# Mutational analysis of an antibody Fv against a DUF4065 protein

The target was a DUF4065 domain-containing protein from Methanopyri.

Target sequence: MHARCRCHSAEPAGVDLKPLVKYIVAVRPGIDKRSLFRTVYLIDKGFERETGRPLTGTNYGHCMLLKAPYFSVDVKDAIFELLESGEVELRAERDEEGRLVSTYRPVGYGPEDVEPELRRAFGLNGPRWEVFERVLERALP

Starting Fv, with heavy (HC) and light (LC) chains each numbered sequentially: VH: QVQLVQSGAEVKKPGASVKVSCKAFGYTFTDTRIHWVRQAPGQGLEWVGWIAPGNGVANYAQKFQGRVTMTRDTSISTAYMELSRLRSDDTAVYYCARLGLSRSLNSIWGQGTMVTVSS VL: DIQMTQSPSSVSASVGDRVTIACRASESVDDELNWYQQRPGKAPQLLIYAASNLQSGVPSRFSGSGSGTDFTLTINSLQPEDFATYYCQQYFVSPFTFGGGTKLEIK

Folding the sequences together gives this model.
């Protein structure tokens, strides 16, 4: 019996998540694919708890390939675009069970280089930046 | 309208180098990687590497590491692949391609450049 | 390197037939698998990306399925223009290896 793996994705919201993904990768070089998707999800949940609204506005769905309910087409698109522009490097590494997993690293920048872009993209001034920092700290693997 | 146009066929002797060009039209050259793929006569497709034209970062298949160099000139939207120390088994058609691989971006291939290596 | 094994290496079929072509990866490539069509003397053309997504402009008689290590390209109701060589390619990790190809010939 061969189980079919299927991503039941929500429709894309059309949100540009590149600044957020770029920042997360810069704060956690070597973050794996599952953890990256999960971090964005937890940031949105944390923002919803603190402010009543999610940060990004992206849609989430279940993905059997990720075995998780936090798949977002907008996150997948952002990762792909950053790989295509050369701003994020993809590596293949083995997990503790010997399976290949995708990991991501920034190319020639740190979080401080991305922060202005991130703040502009999501209106993260003053108090909202403090919320973001708190939520991010909890969401990061 | 969107296309990749490659330089013409080359005949080279063993030990020489060849540099193939790939000019992009109709899209923002720096937004996507350019891949190089070759095909020996009667054989399958072989991935050589890619270059990210935005920052010039390149990645090569291990088989070609040390013999291939991929570069670009963003002012003329052109990518280049140079293969040195040519051997007869480097005889192939060399393609450049934008793979696309998203819901919003189509794949585009150049017409191919035949490189013949013979004494 | 991830090895991509295609089967069969060739198949003879008639217009109107249904054909399936298999591609097996030596390790999981998730859904990051392309299918290409190459007509003699022409550059390859992408048919399917991410295992099952039809490229814009590709006829709906083409479909792809699978994930992990086992993938299938299906062509329903073959047309004369479908007689070509078909390749799979993984893009999960570098090098982005191709399968050996499947030549589809007129019976």
């Amino acid at each position: 019996m061969h189980a079919r793996c299927r991503c039941h994705s929500a429709e894309p919201a059309g949100v540009d998540l590149k600044p957020l993904v770029k920042y997360i990768v810069a704060v956690r070089p070597g973050i794996d694919k599952r953890s990256l998707f999960r971090t964005v999800y937890l940031i949105d949940k944390g923002f919803e708890r603190e402010t009543g609204r999610p940060l990004t506005g992206t849609n989430y769905g279940h993905c059997m390939l990720l075995k998780a309910p936090y798949f977002s087409v907008d996150v997948k698109d952002a990762i792909f675009e950053l790989l295509e522009s050369g701003e994020v490097e993809l590596r293949a590494e083995r997990d503790e069970e010997g399976r290949l997993v995708s990991t991501y690293r920034p190319v020639g920048y740190g979080p401080e280089d991305v922060e202005p872009e991130l703040r502009r993209a999501f209106g993260l001034n003053g108090p909202r930046w403090e919320v973001f920092e708190r939520v991010l700290e909890r969401a990061l693997p | 309208q969107v296309q990749l146009v490659q330089s013409g066929a080359e005949v080279k002797k063993p030990g020489a180098s060849v540099k193939v060009s790939c000019k992009a039209f109709g899209y923002t050259f720096t937004d996507t990687r350019i891949h190089w793929v070759r095909q020996a006569p009667g054989q399958g497709l072989e991935w050589v590497g890619w270059i990210a034209p935005g920052n010039g970062v390149a990645n090569y298949a291990q088989k070609f590491q040390g013999r291939v160099t991929m570069t670009r000139d963003t002012s003329i939207s052109t990518a280049y692949m140079e293969l040195s120390r040519l051997r007869s088994d480097d005889t192939a058609v060399y393609y450049c391609a934008r793979l696309g691989l998203s819901r919003s971006l189509n794949s585009i291939w150049g017409q191919g450049t035949m490189v013949t290596v013979s004494s | 390197d991830i090895q991509m094994t295609q089967s069969p290496s060739s198949v003879s079929a008639s217009v109107g037939d249904r054909v399936t072509i298999a591609c097996r990866a030596s390790e999981s490539v998730d859904d990051e698998l392309n299918w290409y069509q190459q007509r003699p003397g022409k550059a390859p053309q992408l048919l399917i990306y991410a295992a099952s997504n039809l490229q814009s402009g590709v006829p709906s008689r083409f479909s792809g399925s699978g994930s992990g290590t086992d993938f299938t390209l299906t062509i329903n109701s073959l047309q004369p223009e479908d007689f070509a060589t078909y390749y799979c390619q993984q893009y999960f990790v570098s090098p982005f290896t191709f399968g050996g190809g499947t030549k589809l010939e007129i019976k």

All structures and binding effects here are model predictions, and experiments might show otherwise.

## The heavy-chain loops and the target helix

In the first design, HC Arg33Leu + Ala52Ile + Leu105Ser was predicted to benefit binding relative to the start. In CDR-H1, HC Leu33 kept a backbone hydrogen bond with the target's helical Glu84, while HC Ile52 in CDR-H2 settled against target Gly86. In CDR-H3, HC Ser105 replaced an unengaged leucine and bonded to Glu84, as did the backbones of HC Leu101 and Ser102. Surrounding this carboxylate with donors plausibly helped, although no mutation was isolated. All three were carried forward as the running best.

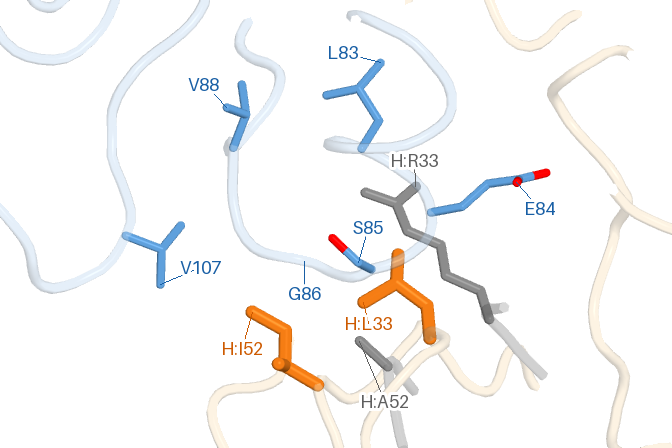
HC Arg33Leu + Ala52Ile near target Leu83, Glu84 and Gly86, with old side chains gray, new ones orange and target residues blue. Throughout, dashed lines are the polar contacts of just the one model drawn; a bond that most other predictions lack is treated as absent in the text.

HC Leu101Phe + Arg103Tyr probably left the Fv binding far less tightly. HC Tyr103 could not reproduce the arginine's salt bridge to target Asp77, and HC Phe101 lay against target Phe80. Both new backbone bonds to target Glu84 vanished, suggesting that aromatic packing was a poor exchange for polar contacts.

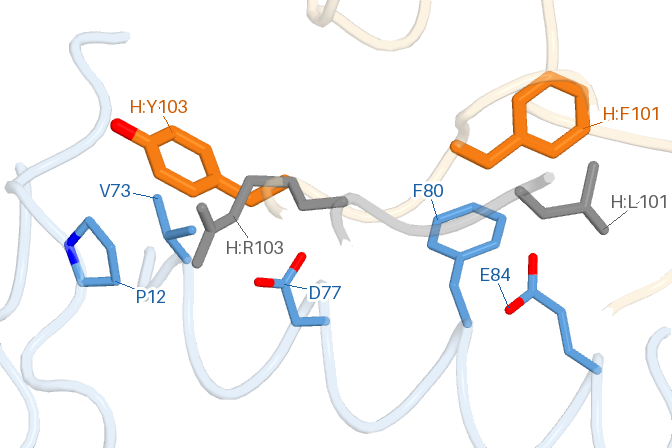
HC Leu101Phe + Arg103Tyr with target Asp77, Phe80 and Glu84.

Under HC Leu33Asn + Ser105His, interaction with the target was predicted to be disfavoured. Both residues still bonded to target Glu84, and the asparagine added a bond to the backbone of target Leu83. These contacts did not explain the decline.

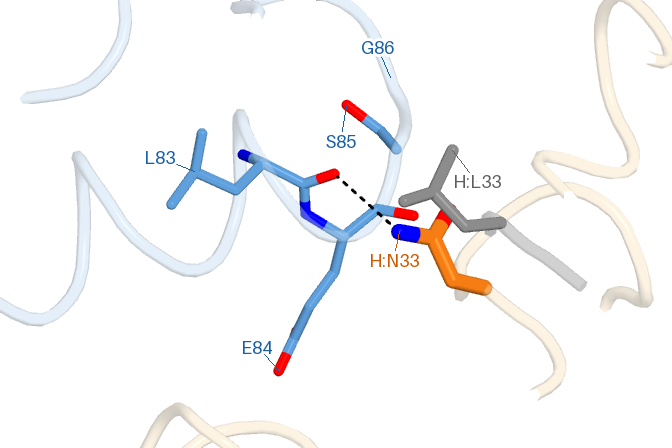
HC Leu33Asn beside target Leu83 to Gly86.

HC Leu33Arg + LC Asp30Tyr + LC Asn53Asp performed on par with the running best in the model and was not retained. The pose shifted, and the restored arginine formed a salt bridge with target Glu84 while the CDR-H3 backbone bonds to it disappeared. In CDR-L1, LC Tyr30 traded a salt bridge with target Lys33 for packing and a hydrogen bond at target Leu100. LC Asp53 made no lasting contact. Gains and losses may have cancelled.

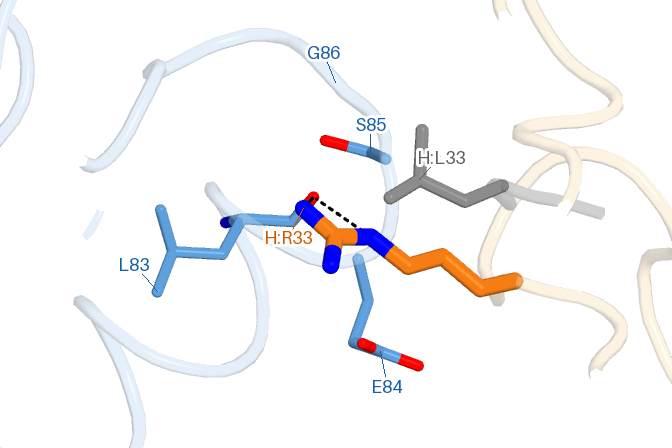
HC Leu33Arg with target Leu83, Glu84, Ser85 and Gly86.

## CDR-H3 and the light-chain loops

When HC Ser104Asp + LC Asp30Gly was applied, predicted binding weakened sharply. The complex could not be modelled reliably, so any explanation is tentative. HC Ser104 had bonded to target Glu81, which an aspartate might repel, and the glycine removed a charged partner of target Lys33.

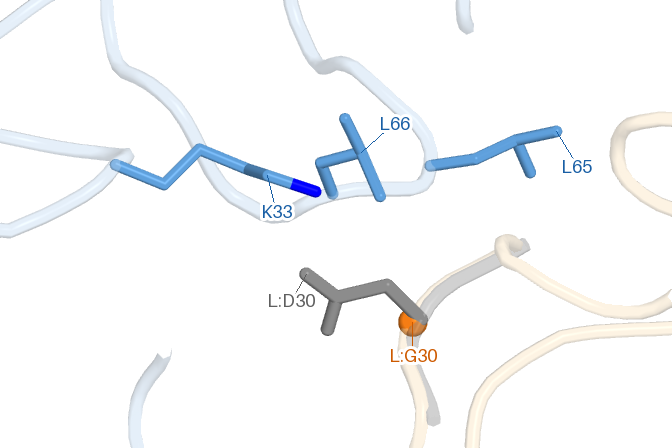
LC Asp30Gly with target Lys33, Leu65 and Leu66.

Following HC Ser105Thr + LC Phe92Tyr, the Fv was expected to bind much less tightly. The threonine kept the bond to target Glu84. In CDR-L3, LC Tyr92 bonded to the backbone of Leu100 on a target strand, where the phenylalanine had packed against that residue. Lost hydrophobic contact or crowding by the threonine's methyl could have contributed, but neither clearly explained so large a decline.

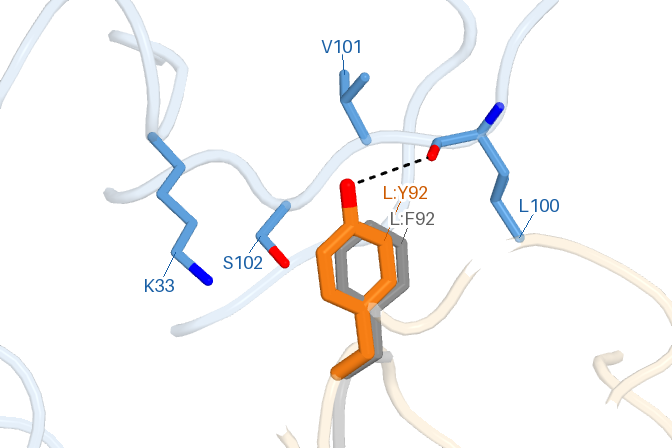
LC Phe92Tyr beside target Leu100, Val101 and Ser102.

HC Ser104Thr + LC Ser94Pro was likely, relative to the running best, highly beneficial for binding. LC Pro94 rested against Leu90 on a target strand, whereas the serine had made no stable contact. HC Thr104 gave up the hydrogen bond to target Glu81, against which HC Ser102 now packed. Proline may have supplied nonpolar surface and stiffened CDR-L3, though its share could not be separated from the threonine's. Both mutations joined the running best.

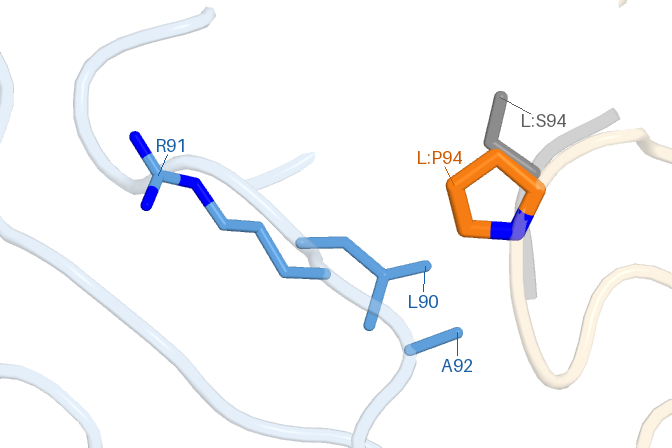
LC Ser94Pro with target Leu90, Arg91 and Ala92.

## Around target Phe80 and Glu84

HC Ile52Tyr + HC Leu101Tyr + LC Ala50Leu performed far worse than the running best in the prediction. HC Tyr52 still met target Gly86, while HC Tyr101 and LC Leu50, in CDR-L2, both reached target Phe80. However, the backbones at HC 101 and 102 lost their bonds to target Glu84. As with the earlier phenylalanine, a ring at HC 101 may have displaced the loop.

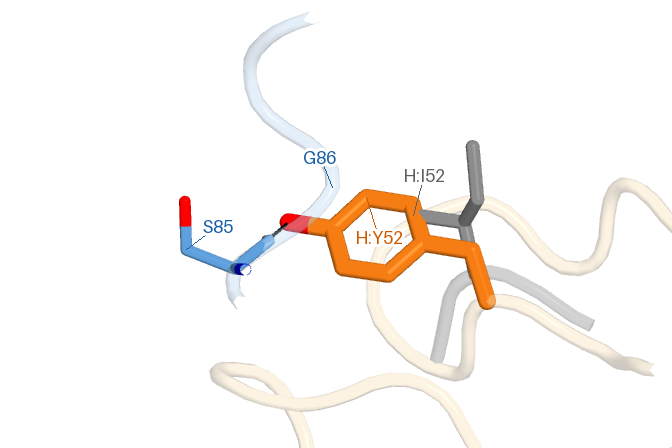
HC Ile52Tyr beside target Ser85 and Gly86.

With HC Gly100Arg + LC Glu32Val, the modelled interaction was disfavoured. The arginine in CDR-H3, like the glycine, only grazed target Glu84. LC Val32 stayed against target Phe80 but could not keep the glutamate's salt bridge to target Lys33, a plausible source of the loss.

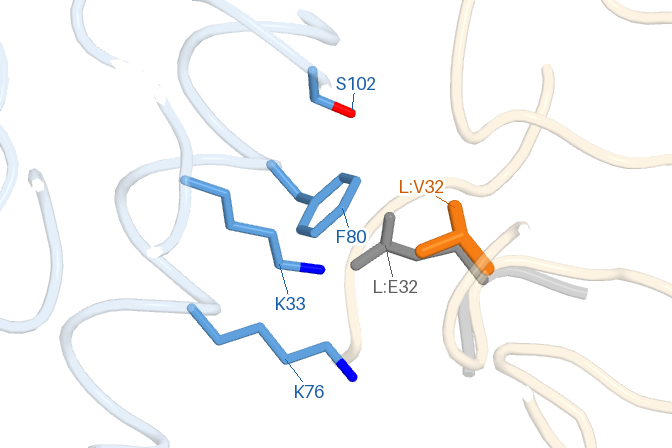
LC Glu32Val among target Lys33, Lys76 and Phe80.

Against the target, HC Thr30Ile + Leu33Phe was computed to fare much worse than the running best. HC Ile30 remained at the margin of the interface. HC Phe33 lay against target Leu83 and Glu84, but the backbone-to-backbone bond with Glu84 gave way to another hydrogen bond, and HC Leu101 lost its own bond to that residue. The bulkier ring may have disturbed the fit.

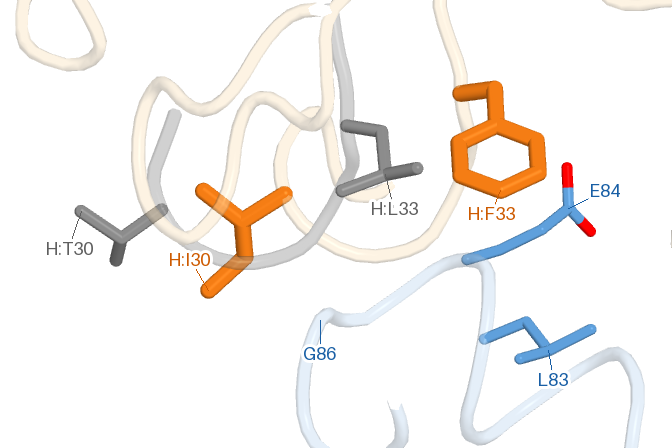
HC Thr30Ile + Leu33Phe with target Leu83, Glu84 and Gly86.

## The charged contacts

When HC Ser102Glu + HC Arg103His + LC Glu27Arg was introduced, binding was expected to weaken greatly. HC Glu102 lost the serine's bonds to target Glu84 and brought a negative charge close to target Asp77. HC His103 offered Asp77 a hydrogen bond in place of a salt bridge, and the charge reversal at LC 27 broke the pairing with target Arg94. Poorer charge complementarity was the likely cause.

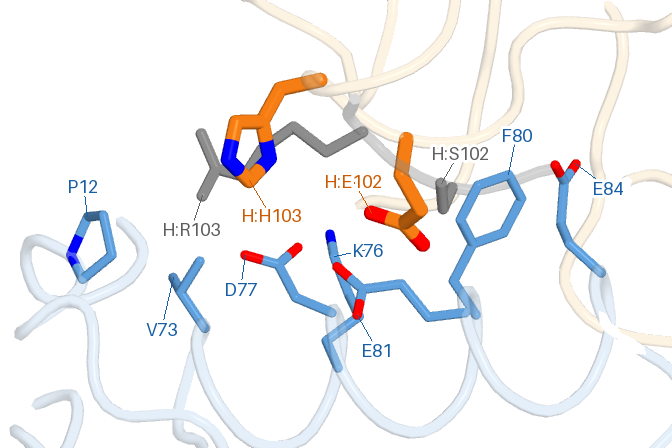
HC Ser102Glu + Arg103His with target Lys76, Asp77, Phe80 and Glu84.

Following LC Glu27Leu + Asp30Met + Glu32Leu, the Fv was predicted to bind less tightly. These CDR-L1 positions still touched target Leu100, Leu65 and Phe80, respectively, but their salt bridges to target Arg94 and Lys33 were gone. The methionine's wider packing apparently did not compensate on this basic surface.

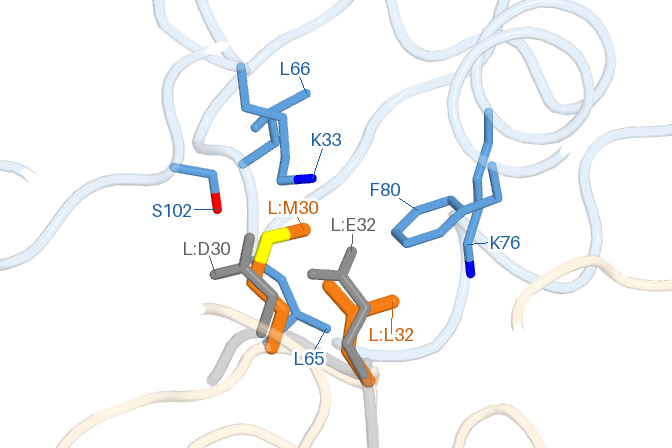
LC Asp30Met + Glu32Leu with target Lys33, Leu65, Leu66 and Phe80.

## CDR-L3 and the heavy-chain contacts

HC Ser102Ile + LC Pro94Thr was likely very detrimental to binding. The isoleucine preserved packing against target Phe80 and Glu81, but HC 101, 102 and 105 all lost their bonds to target Glu84. LC Thr94 scarcely reached target Leu90. Either the disrupted polar network or the reduced strand contact could have been responsible.

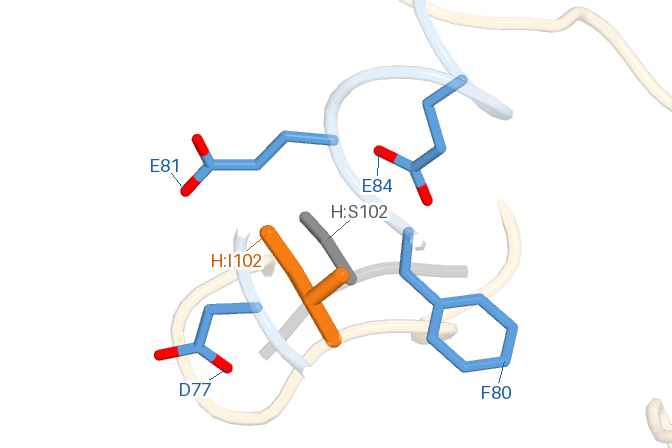
HC Ser102Ile among target Asp77, Phe80, Glu81 and Glu84.

HC Thr30His + LC Val93Phe probably left binding much weaker. The histidine made no persistent contact. LC Phe93 spread across target Leu90, Arg91 and Ala92 but lost the valine's contact with target Ser102. Meanwhile, HC Ser102 lost its packing on the helix and its backbone bond to target Glu84, suggesting that bulk at the strand could unsettle contacts elsewhere.

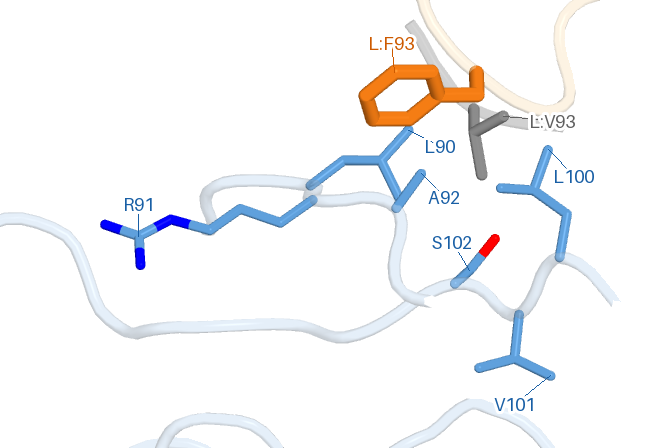
LC Val93Phe with target Leu90, Arg91, Ala92 and Ser102.

Under HC Thr30Glu + LC Ser28Gly, the predicted interaction was essentially unaffected. HC 30 only brushed target Ser85, and LC 28 had no settled partner before or after, consistent with tolerance at the periphery. Neither mutation was kept.

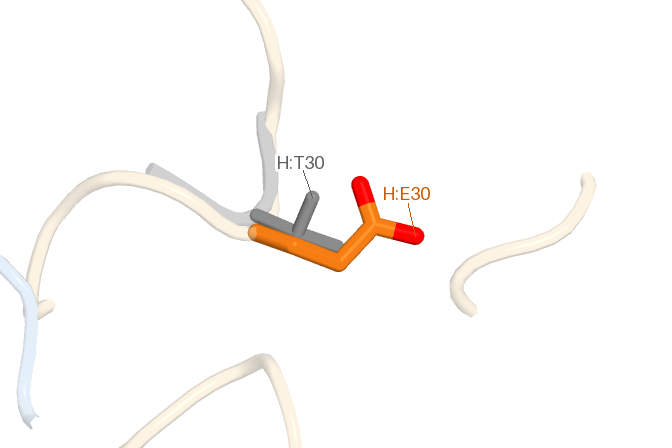
The site of HC Thr30Glu.

## The interface as a whole

The best design overall combined HC Arg33Leu + Ala52Ile + Ser104Thr + Leu105Ser with LC Ser94Pro. It was predicted to bind far better than the start, through a confidently modelled interface.

Final sequence: VH: QVQLVQSGAEVKKPGASVKVSCKAFGYTFTDTLIHWVRQAPGQGLEWVGWIIPGNGVANYAQKFQGRVTMTRDTSISTAYMELSRLRSDDTAVYYCARLGLSRTSNSIWGQGTMVTVSS VL: DIQMTQSPSSVSASVGDRVTIACRASESVDDELNWYQQRPGKAPQLLIYAASNLQSGVPSRFSGSGSGTDFTLTINSLQPEDFATYYCQQYFVPPFTFGGGTKLEIK

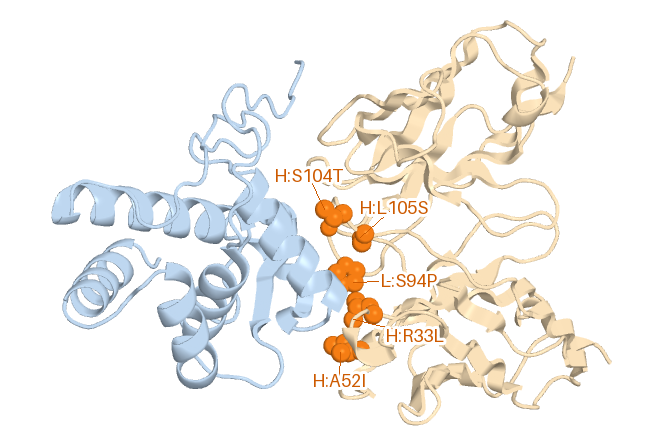
The final complex, with the target pale blue, the binder pale orange and side chains that differ from the start as orange spheres.

The predictions favoured a binder that surrounded target Glu84 with hydrogen bonds, from small serines at HC 102 and 105 and the backbones of HC 33, 101 and 102. Many of the largest declines involved losing part of this network, although one shifted pose tolerated that. They also favoured matched charges: HC Arg103 opposite target Asp77, and acidic LC 27, 30, 31 and 32 opposite target Arg94, Lys33 and Lys76.

Nonpolar contact came from HC Ile52 on target Gly86, LC Tyr91 on target Phe80, and LC Phe92, Val93, Pro94 and Phe96 along the target strands. Since mutations were always tested together, the warnings are provisional. The predictions argued against aromatic rings at HC 33, HC 101 and LC 93, larger side chains at HC 102 and 105, acids facing the acidic part of the helix, and exchanging salt bridges for hydrophobic bulk.